The target was an RNA polymerase sigma-70 region 4 domain-containing protein, possibly just one domain of it: MDTVGAELHAFLIQLGKKPDCVSHKTAHYVEHILHLLSADDEETLLHFYGIFGHRQETLKSLADERKISMEELAAQIAKHLRQLAITPEWQMVKNLIHPQ

The starting binder was a nanobody: QVQLQESGGGLVQAGGSLTLSCAVSGLTFSKYAMGWFRQAPGKEREFVAAIRRSGGSTYYTDSVKGRFTISRDNAKNTVFLQMNSLKPEDTAVYYCAADFLDWEALLRQENYYDYWGQGTQVTVSS

The two are predicted to dock like this:
């Protein structure tokens, strides 16, 4: 489950901790990748990772807000990460953050 | 109601040992990864150890490797931290926490833990 999307997952954790770990240009491309999801699914990732000015929220907090189980929300997040990780857009961003 | 209750803290001389316990109720314990964190006076809370829900994988911060052992007993809904060769630097309030996702990259990251105990004081005198 974690194999696909593991690099994207690790990057989003880092981005939430240190927003300046990437250039403004790279940050813009990452936002573009998130726009590939529906508005609701993007909102979930923005808050789960606490990125682009959003307050980070736990799985429990988000699940309560969405009135679904933590199991259902965890599956949704894992699905979204896998969906984004296979996109050409993510492959381009990987080259920007790991050029070497 | 989910409750995490730490116990086993106290005063101990350097070189000594303590076992911390964390009793968990109000959740399906076998579905959660468990972690121990600590906060010394005037410092940020830091990761100490984590154990996956399976009990098969354990993780430690470098300063405690070889001295501390995390374990769990799913039949008793309890996670343990065996602390050996204690040093004054180990003095802190120790917190247990529960994480539903059980994703390896998140186990060291306190922000992703869903439930927290109130903490137990460990004081190591020289």
């Amino acid at each position: 489950m974690d194999t696909v999307g593991a690099e994207l997952h690790a990057f989003l954790i880092q981005l939430g901790k240190k927003p300046d770990c990437v250039s403004h240009k790279t940050a813009h491309y990452v936002e573009h990748i998130l726009h590939l999801l529906s508005a609701d699914d993007e909102e979930t990732l923005l808050h789960f990772y606490g990125i682009f000015g959003h307050r980070q929220e736990t799985l429990k907090s988000l699940a309560d807000e969405r009135k679904i189980s933590m199991e259902e929300l965890a599956a949704q997040i894992a699905k979204h990460l896998r969906q984004l990780a296979i996109t050409p857009e993510w492959q381009m961003v990987k080259n920007l953050i790991h050029p070497q | 109601q989910v409750q995490l209750q730490e116990s086993g803290g106290g005063l101990v001389q350097a070189g000594g040992s303590l076992t911390l316990s964390c009793a968990v109720s109000g959740l399906t314990f076998s579905k959660y990864a468990m972690g121990w964190f600590r906060q010394a006076p005037g410092k940020e809370r830091e990761f100490v150890a984590a154990i996956r829900r399976s009990g098969g994988s354990t993780y430690y911060t470098d300063s405690v490797k070889g001295r501390f052992t995390i374990s769990r007993d799913n039949a008793k809904n309890t996670v343990f931290l065996q602390m050996n060769s204690l040093k004054p630097e180990d003095t802190a309030v120790y917190y247990c926490a529960a994480d539903f996702l059980d994703w390896e990259a998140l186990l060291r990251q306190e922000n992703y833990y869903d439930y927290w105990g109130q903490g137990t004081q460990v004081t190591v005198s020289s």

The site was largely helical. It offered hydrophobic side chains, including target I13, F48, L59, M70, A74 and I77, alongside the polar or charged H9, K17, Q56, K60 and E71. The nanobody met it mainly through CDR3, its third binding loop. Numbering runs sequentially along each chain and follows no antibody scheme. All structures and binding effects here were computed, so they are informed guesses rather than measurements.

## Variant 1: D114L

The binder bearing D114L was predicted to engage the target far less tightly than the starting design, which remained the running best. In CDR3, D114 had hydrogen-bonded to the backbone of target L59 and K60. Leucine's side chain cannot make those bonds, which probably explains why no reliable pose emerged.

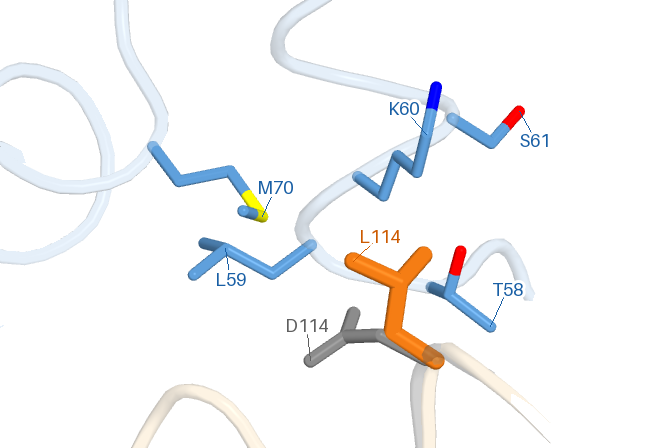
D114L overlaid on the earlier pose, with the old side chain gray, the new one orange, and target T58, L59, K60, S61 and M70 blue. Dashes in these pictures mark polar contacts in a single prediction; the description keeps to bonds found in a majority of the models.

## Variant 2: L101M

The model suggested that L101M greatly enhanced recognition of the target, and this variant became the running best. Methionine kept this CDR3 position's contacts with target F48, L59 and A74 and also reached I77. Its longer, flexible chain may have fitted the hydrophobic patch better. Elsewhere, binder F100 gained contact with target A74, and binder N111 gained a hydrogen bond to target Q56.

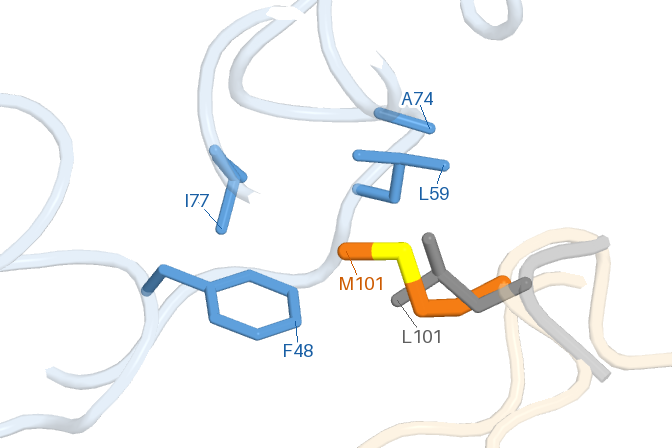
L101M with target F48, L59, A74 and I77.

## Variant 3: F100I

Predicted binding after F100I deteriorated sharply, and the mutation was dropped. The CDR3 phenylalanine had lain against target L59, M70, E71 and A74, whereas the isoleucine variant could not be placed with confidence. A smaller, branched hydrophobe apparently could not replace the broad ring.

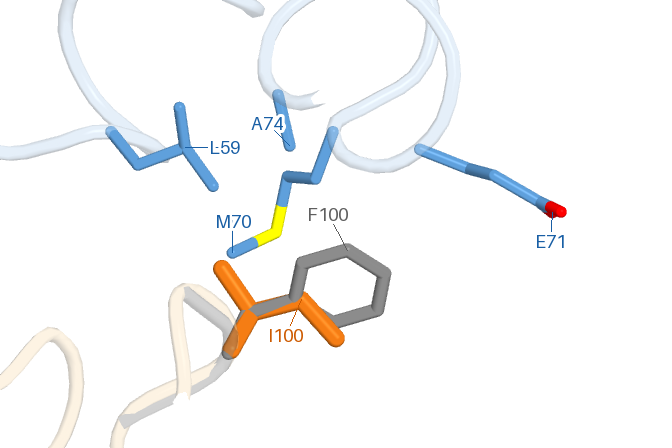
F100I overlaid on the earlier pose, with target L59, M70, E71 and A74.

## Variant 4: Y113F

My read on Y113F from the prediction: probably a large loss in affinity. Y113 in CDR3 had only grazed target T58, yet removing its hydroxyl left no dependable pose. The contacts did not explain this, though the hydroxyl may have supported the loop's shape. Tyrosine stayed.

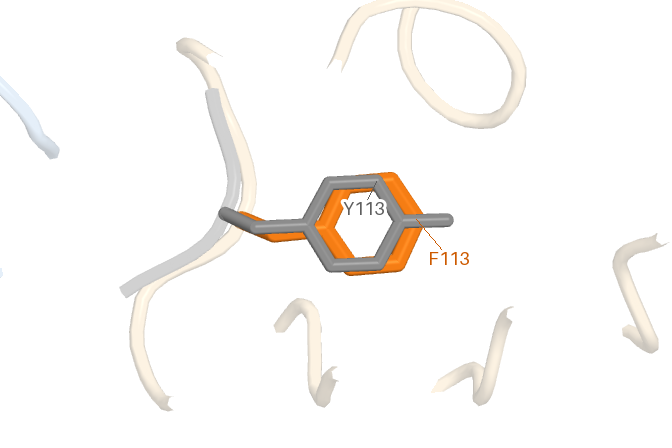
Y113F, with no target residue close enough to draw.

## Variant 5: A105E+Y112F

With A105E+Y112F, the binder was expected to engage the target more tightly than the running best, and both CDR3 mutations were carried forward. A105 had merely brushed target H9 and I13, while the longer glutamate rested against H9, a plausible polar partner. Binder position 112 kept its contact with target F48 without the hydroxyl. Neither mutation was tested alone here, so the credit could not be divided.

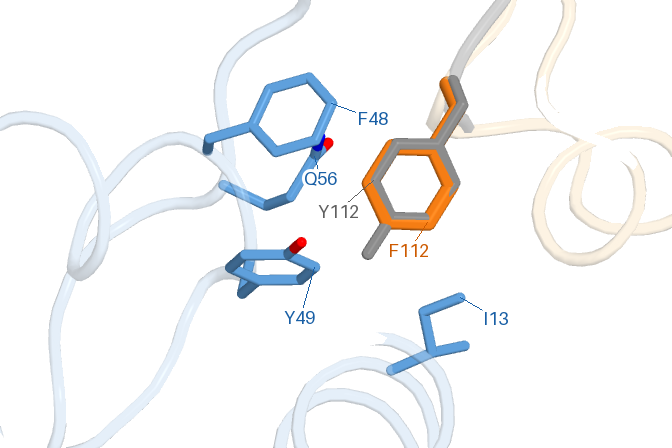
Y112F with target I13, F48, Y49 and Q56.

## Variant 6: Y115L

Modelling suggested that Y115L severely hindered recognition, so it was discarded. The CDR3 tyrosine had leaned on target K60, and leucine yielded no trustworthy pose. A flat ring may have suited the lysine's long hydrocarbon stem better.

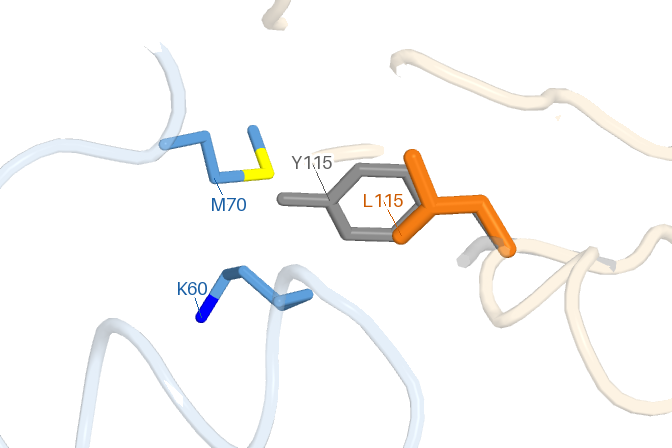
Y115L overlaid on the earlier pose, with target K60 and M70.

## Variant 7: F100Y

Computed binding after F100Y remained comparable, and the running best kept phenylalanine. Tyrosine preserved the contacts with target L59, M70 and E71 and added A74, while target M70 exchanged a contact with binder Y32 for one with binder D114. The shared ring seemed to matter, with the hydroxyl merely tolerated.

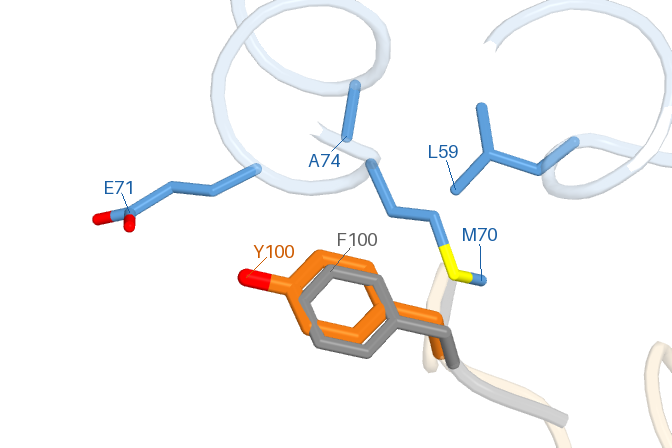
F100Y with target L59, M70, E71 and A74.

## Variant 8: F100N

The prediction for F100N read as a probable steep loss in affinity, and it was set aside. Where phenylalanine had covered target L59, M70 and E71, asparagine gave no convincing pose. A small polar amide was presumably a poor match for the greasy leucine and methionine.

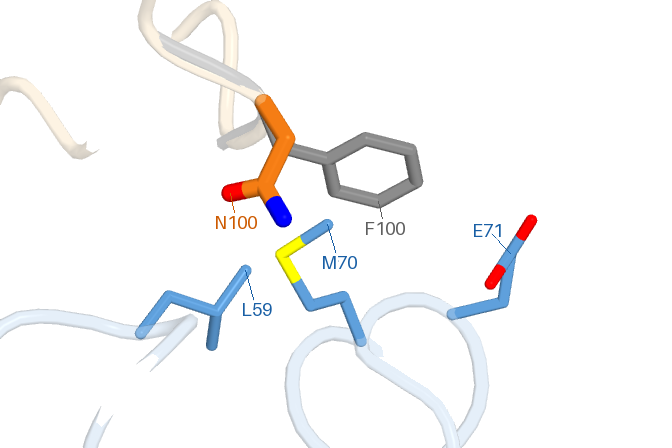
F100N overlaid on the earlier pose, with target L59, M70 and E71.

## Variant 9: F100P

The binder carrying F100P was modelled as holding the target much less tightly than the running best, which stood. No reliable pose was found. Proline removed the ring that met target L59, M70 and E71, and its constrained backbone may also have distorted CDR3.

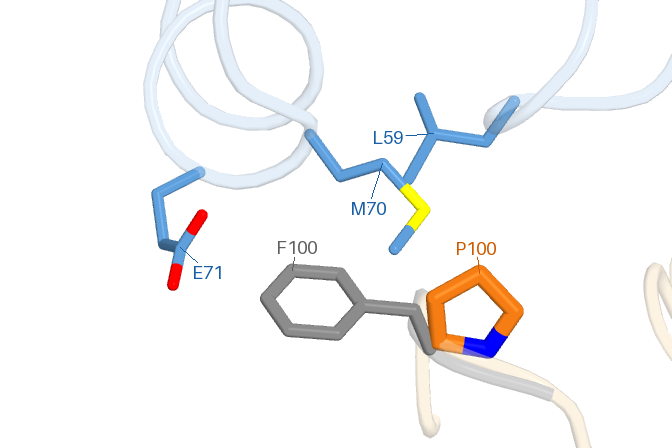
F100P overlaid on the earlier pose, with target L59, M70 and E71.

## Variant 10: Q109L

The model indicated that Q109L enhanced recognition, and it joined the running best. The CDR3 glutamine had sat against target I13, but leucine only skimmed I13 and K17, and binder N111 lost its packing against target Q56. A nonpolar residue may suit the surroundings of I13, although these contacts did not account for the gain.

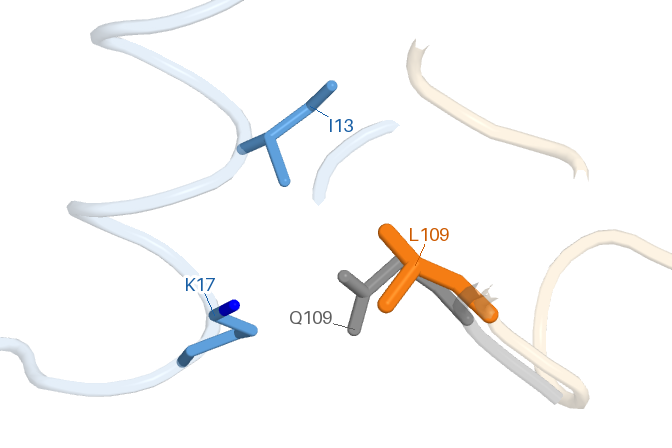
Q109L with target I13 and K17.

## Variant 11: L109M+Y115W

After L109M+Y115W, predicted binding deteriorated, and neither mutation was kept. Methionine made fuller contact with target I13 and K17. Tryptophan retained target K60 but lost the tyrosine's contact with M70, which also parted from binder Y32 and met binder D114. The changes around M70 may have outweighed any benefit, but neither mutation could be blamed alone.

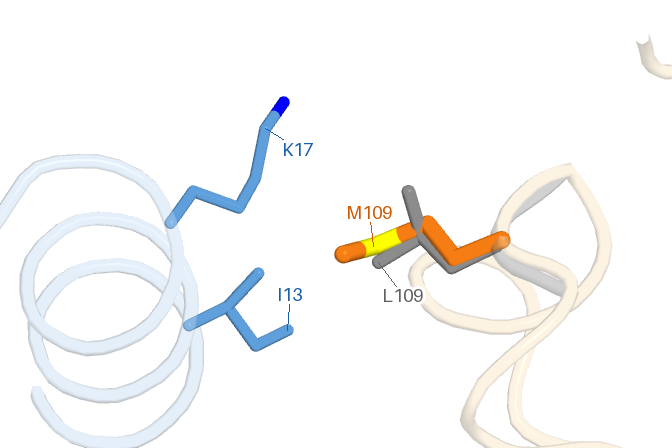
L109M with target I13 and K17.

## Variant 12: D99L

My read on the modelled D99L: probably a gain in affinity, making it the running best. Neither residue at this CDR3 position touched the target consistently. Binder L109 settled against target I13, while binder L106 lost target F48. Any benefit was presumably indirect, perhaps from removing a charge that influenced the loop's conformation.

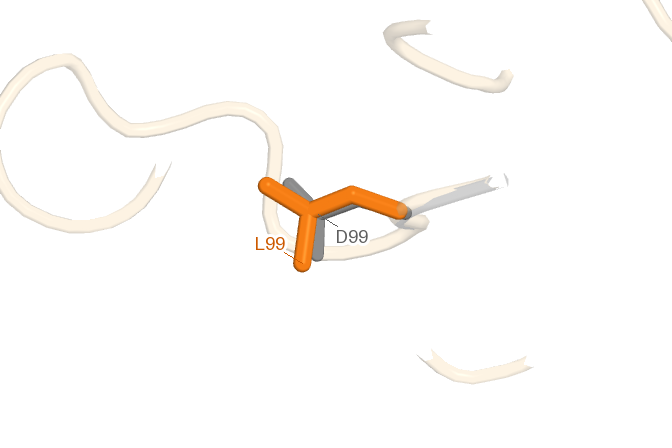
D99L, with no target residue close enough to draw.

## Variant 13: F112S

The F112S binder was predicted to engage the target far less tightly than the running best and was dropped. Phenylalanine had nestled against target F48, whereas serine made only glancing contact with Q56 and T58. Since both tyrosine and phenylalanine had reached F48, the lost aromatic pairing was the likely cause.

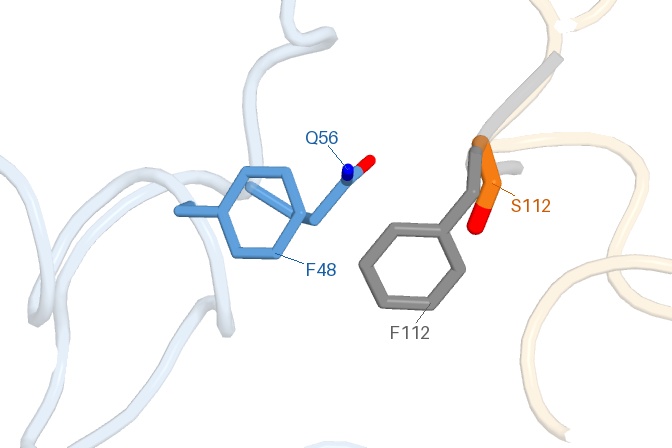
F112S with target F48 and Q56.

## Variant 14: N111D

The model suggested that N111D had little effect on recognition, so asparagine stayed. At this CDR3 position, packing against target Q56 gave way to a backbone hydrogen bond with the same residue. Such a bond needs no particular side chain, which may explain the tolerance.

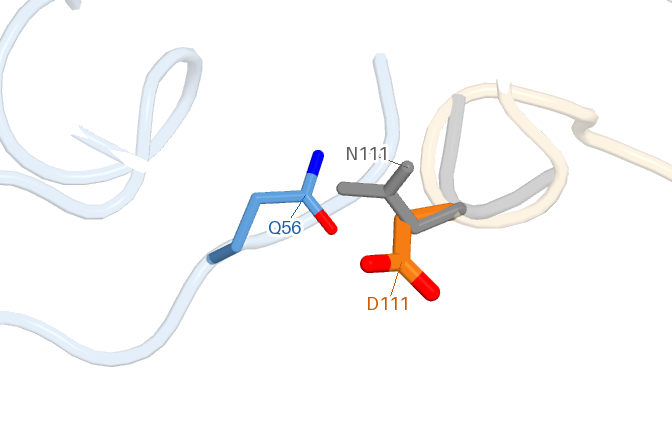
N111D with target Q56.

## Variant 15: M101L

Computed binding after the reversion M101L remained comparable, and methionine was retained. Leucine kept target F48 and A74 but lost L59 and I77. Given methionine's large earlier advantage, the intervening mutations may have made its reach less important. A mutation's value can depend on the sequence around it.

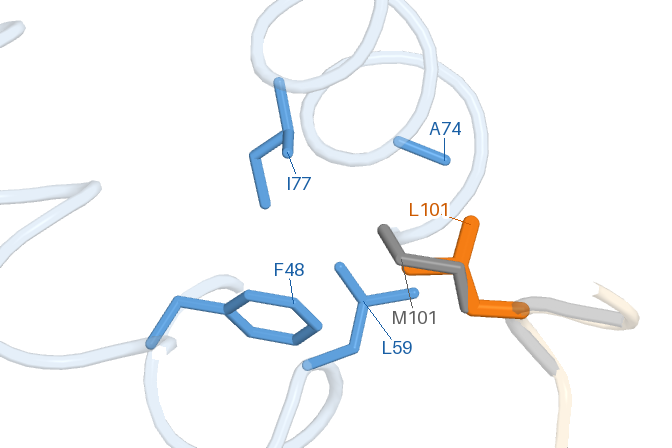
M101L with target F48, L59, A74 and I77.

## Variant 16: L106N

For L106N, the prediction pointed to a probable loss in affinity, and leucine stayed. This CDR3 residue traded packing against target H9 and I13 for a hydrogen bond to H9, while binder F112 picked up I13. The new bond apparently did not repay the lost hydrophobic contact.

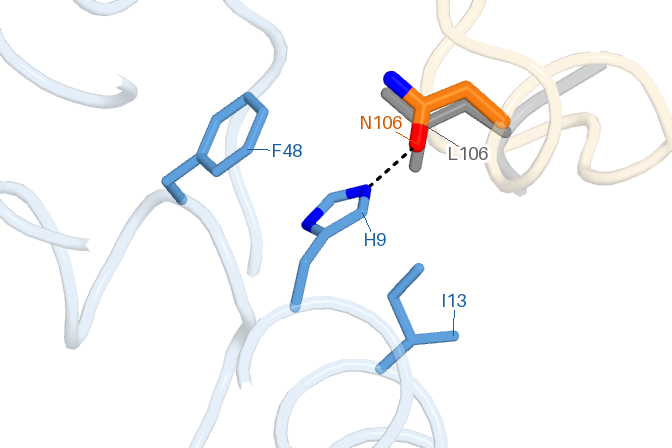
L106N with target H9, I13 and F48.

## Variant 17: E105G

The binder bearing E105G was expected to engage the target about as tightly as the running best, which kept glutamate. Glycine gave up the packing against target H9 and just grazed I13. Binder E104 gained a backbone hydrogen bond to H9, perhaps compensating, while binder L109 lost its hold on target I13. The glutamate at 105 thus seemed dispensable in this background.

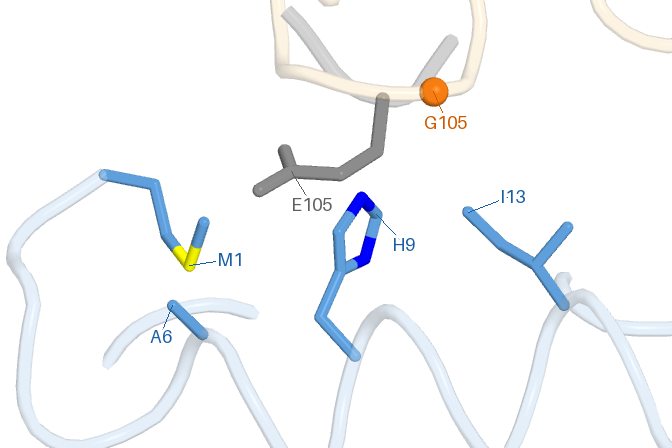
E105G with target M1, A6, H9 and I13.

## The overall best

The best design carried D99L+L101M+A105E+Q109L+Y112F. It was predicted to bind far better than the start, with a confidently modelled interface.

Its sequence was: QVQLQESGGGLVQAGGSLTLSCAVSGLTFSKYAMGWFRQAPGKEREFVAAIRRSGGSTYYTDSVKGRFTISRDNAKNTVFLQMNSLKPEDTAVYYCAALFMDWEELLRLENFYDYWGQGTQVTVSS

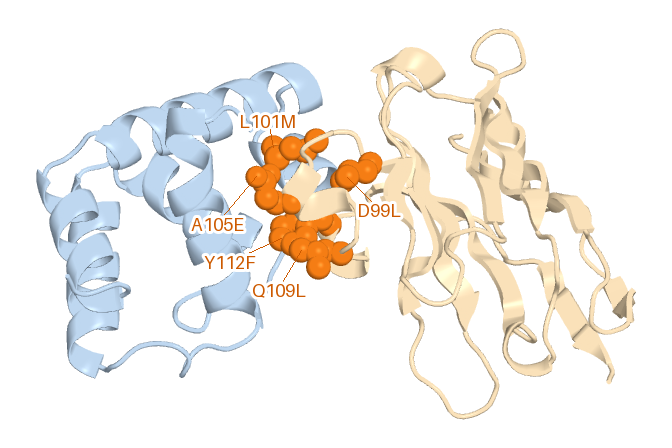
The final complex, with the target pale blue, the binder pale orange and the side chains that differ from the start as orange spheres.

## What this target wants

The predictions favored a hydrophobic CDR3 with a polar anchor. They called for phenylalanine or tyrosine at binder 100 over target L59 and M70, an aromatic ring at 112 against target F48, and D114 bonded to the target backbone at L59 and K60. They also favored keeping binder Y115 beside target K60, L106 against target H9 and I13, and Y113 despite its scant contact.

Leucine was preferred at binder 99 and 109, for less evident reasons. Methionine suited 101, though leucine matched it later, while 105 and 111 tolerated the substitutions tried. Other contacts in the final model went untested: binder W103 against target M1, H9, A78 and L81, and, from CDR1, Y32 against target M70 and K31 in a salt bridge with target E71.

The predictions argued against non-aromatic replacements at binder 100, 112 or 115, a polar amide at 106, removing the hydroxyl at 113, and trading the hydrogen bonds of D114 for a hydrophobic side chain.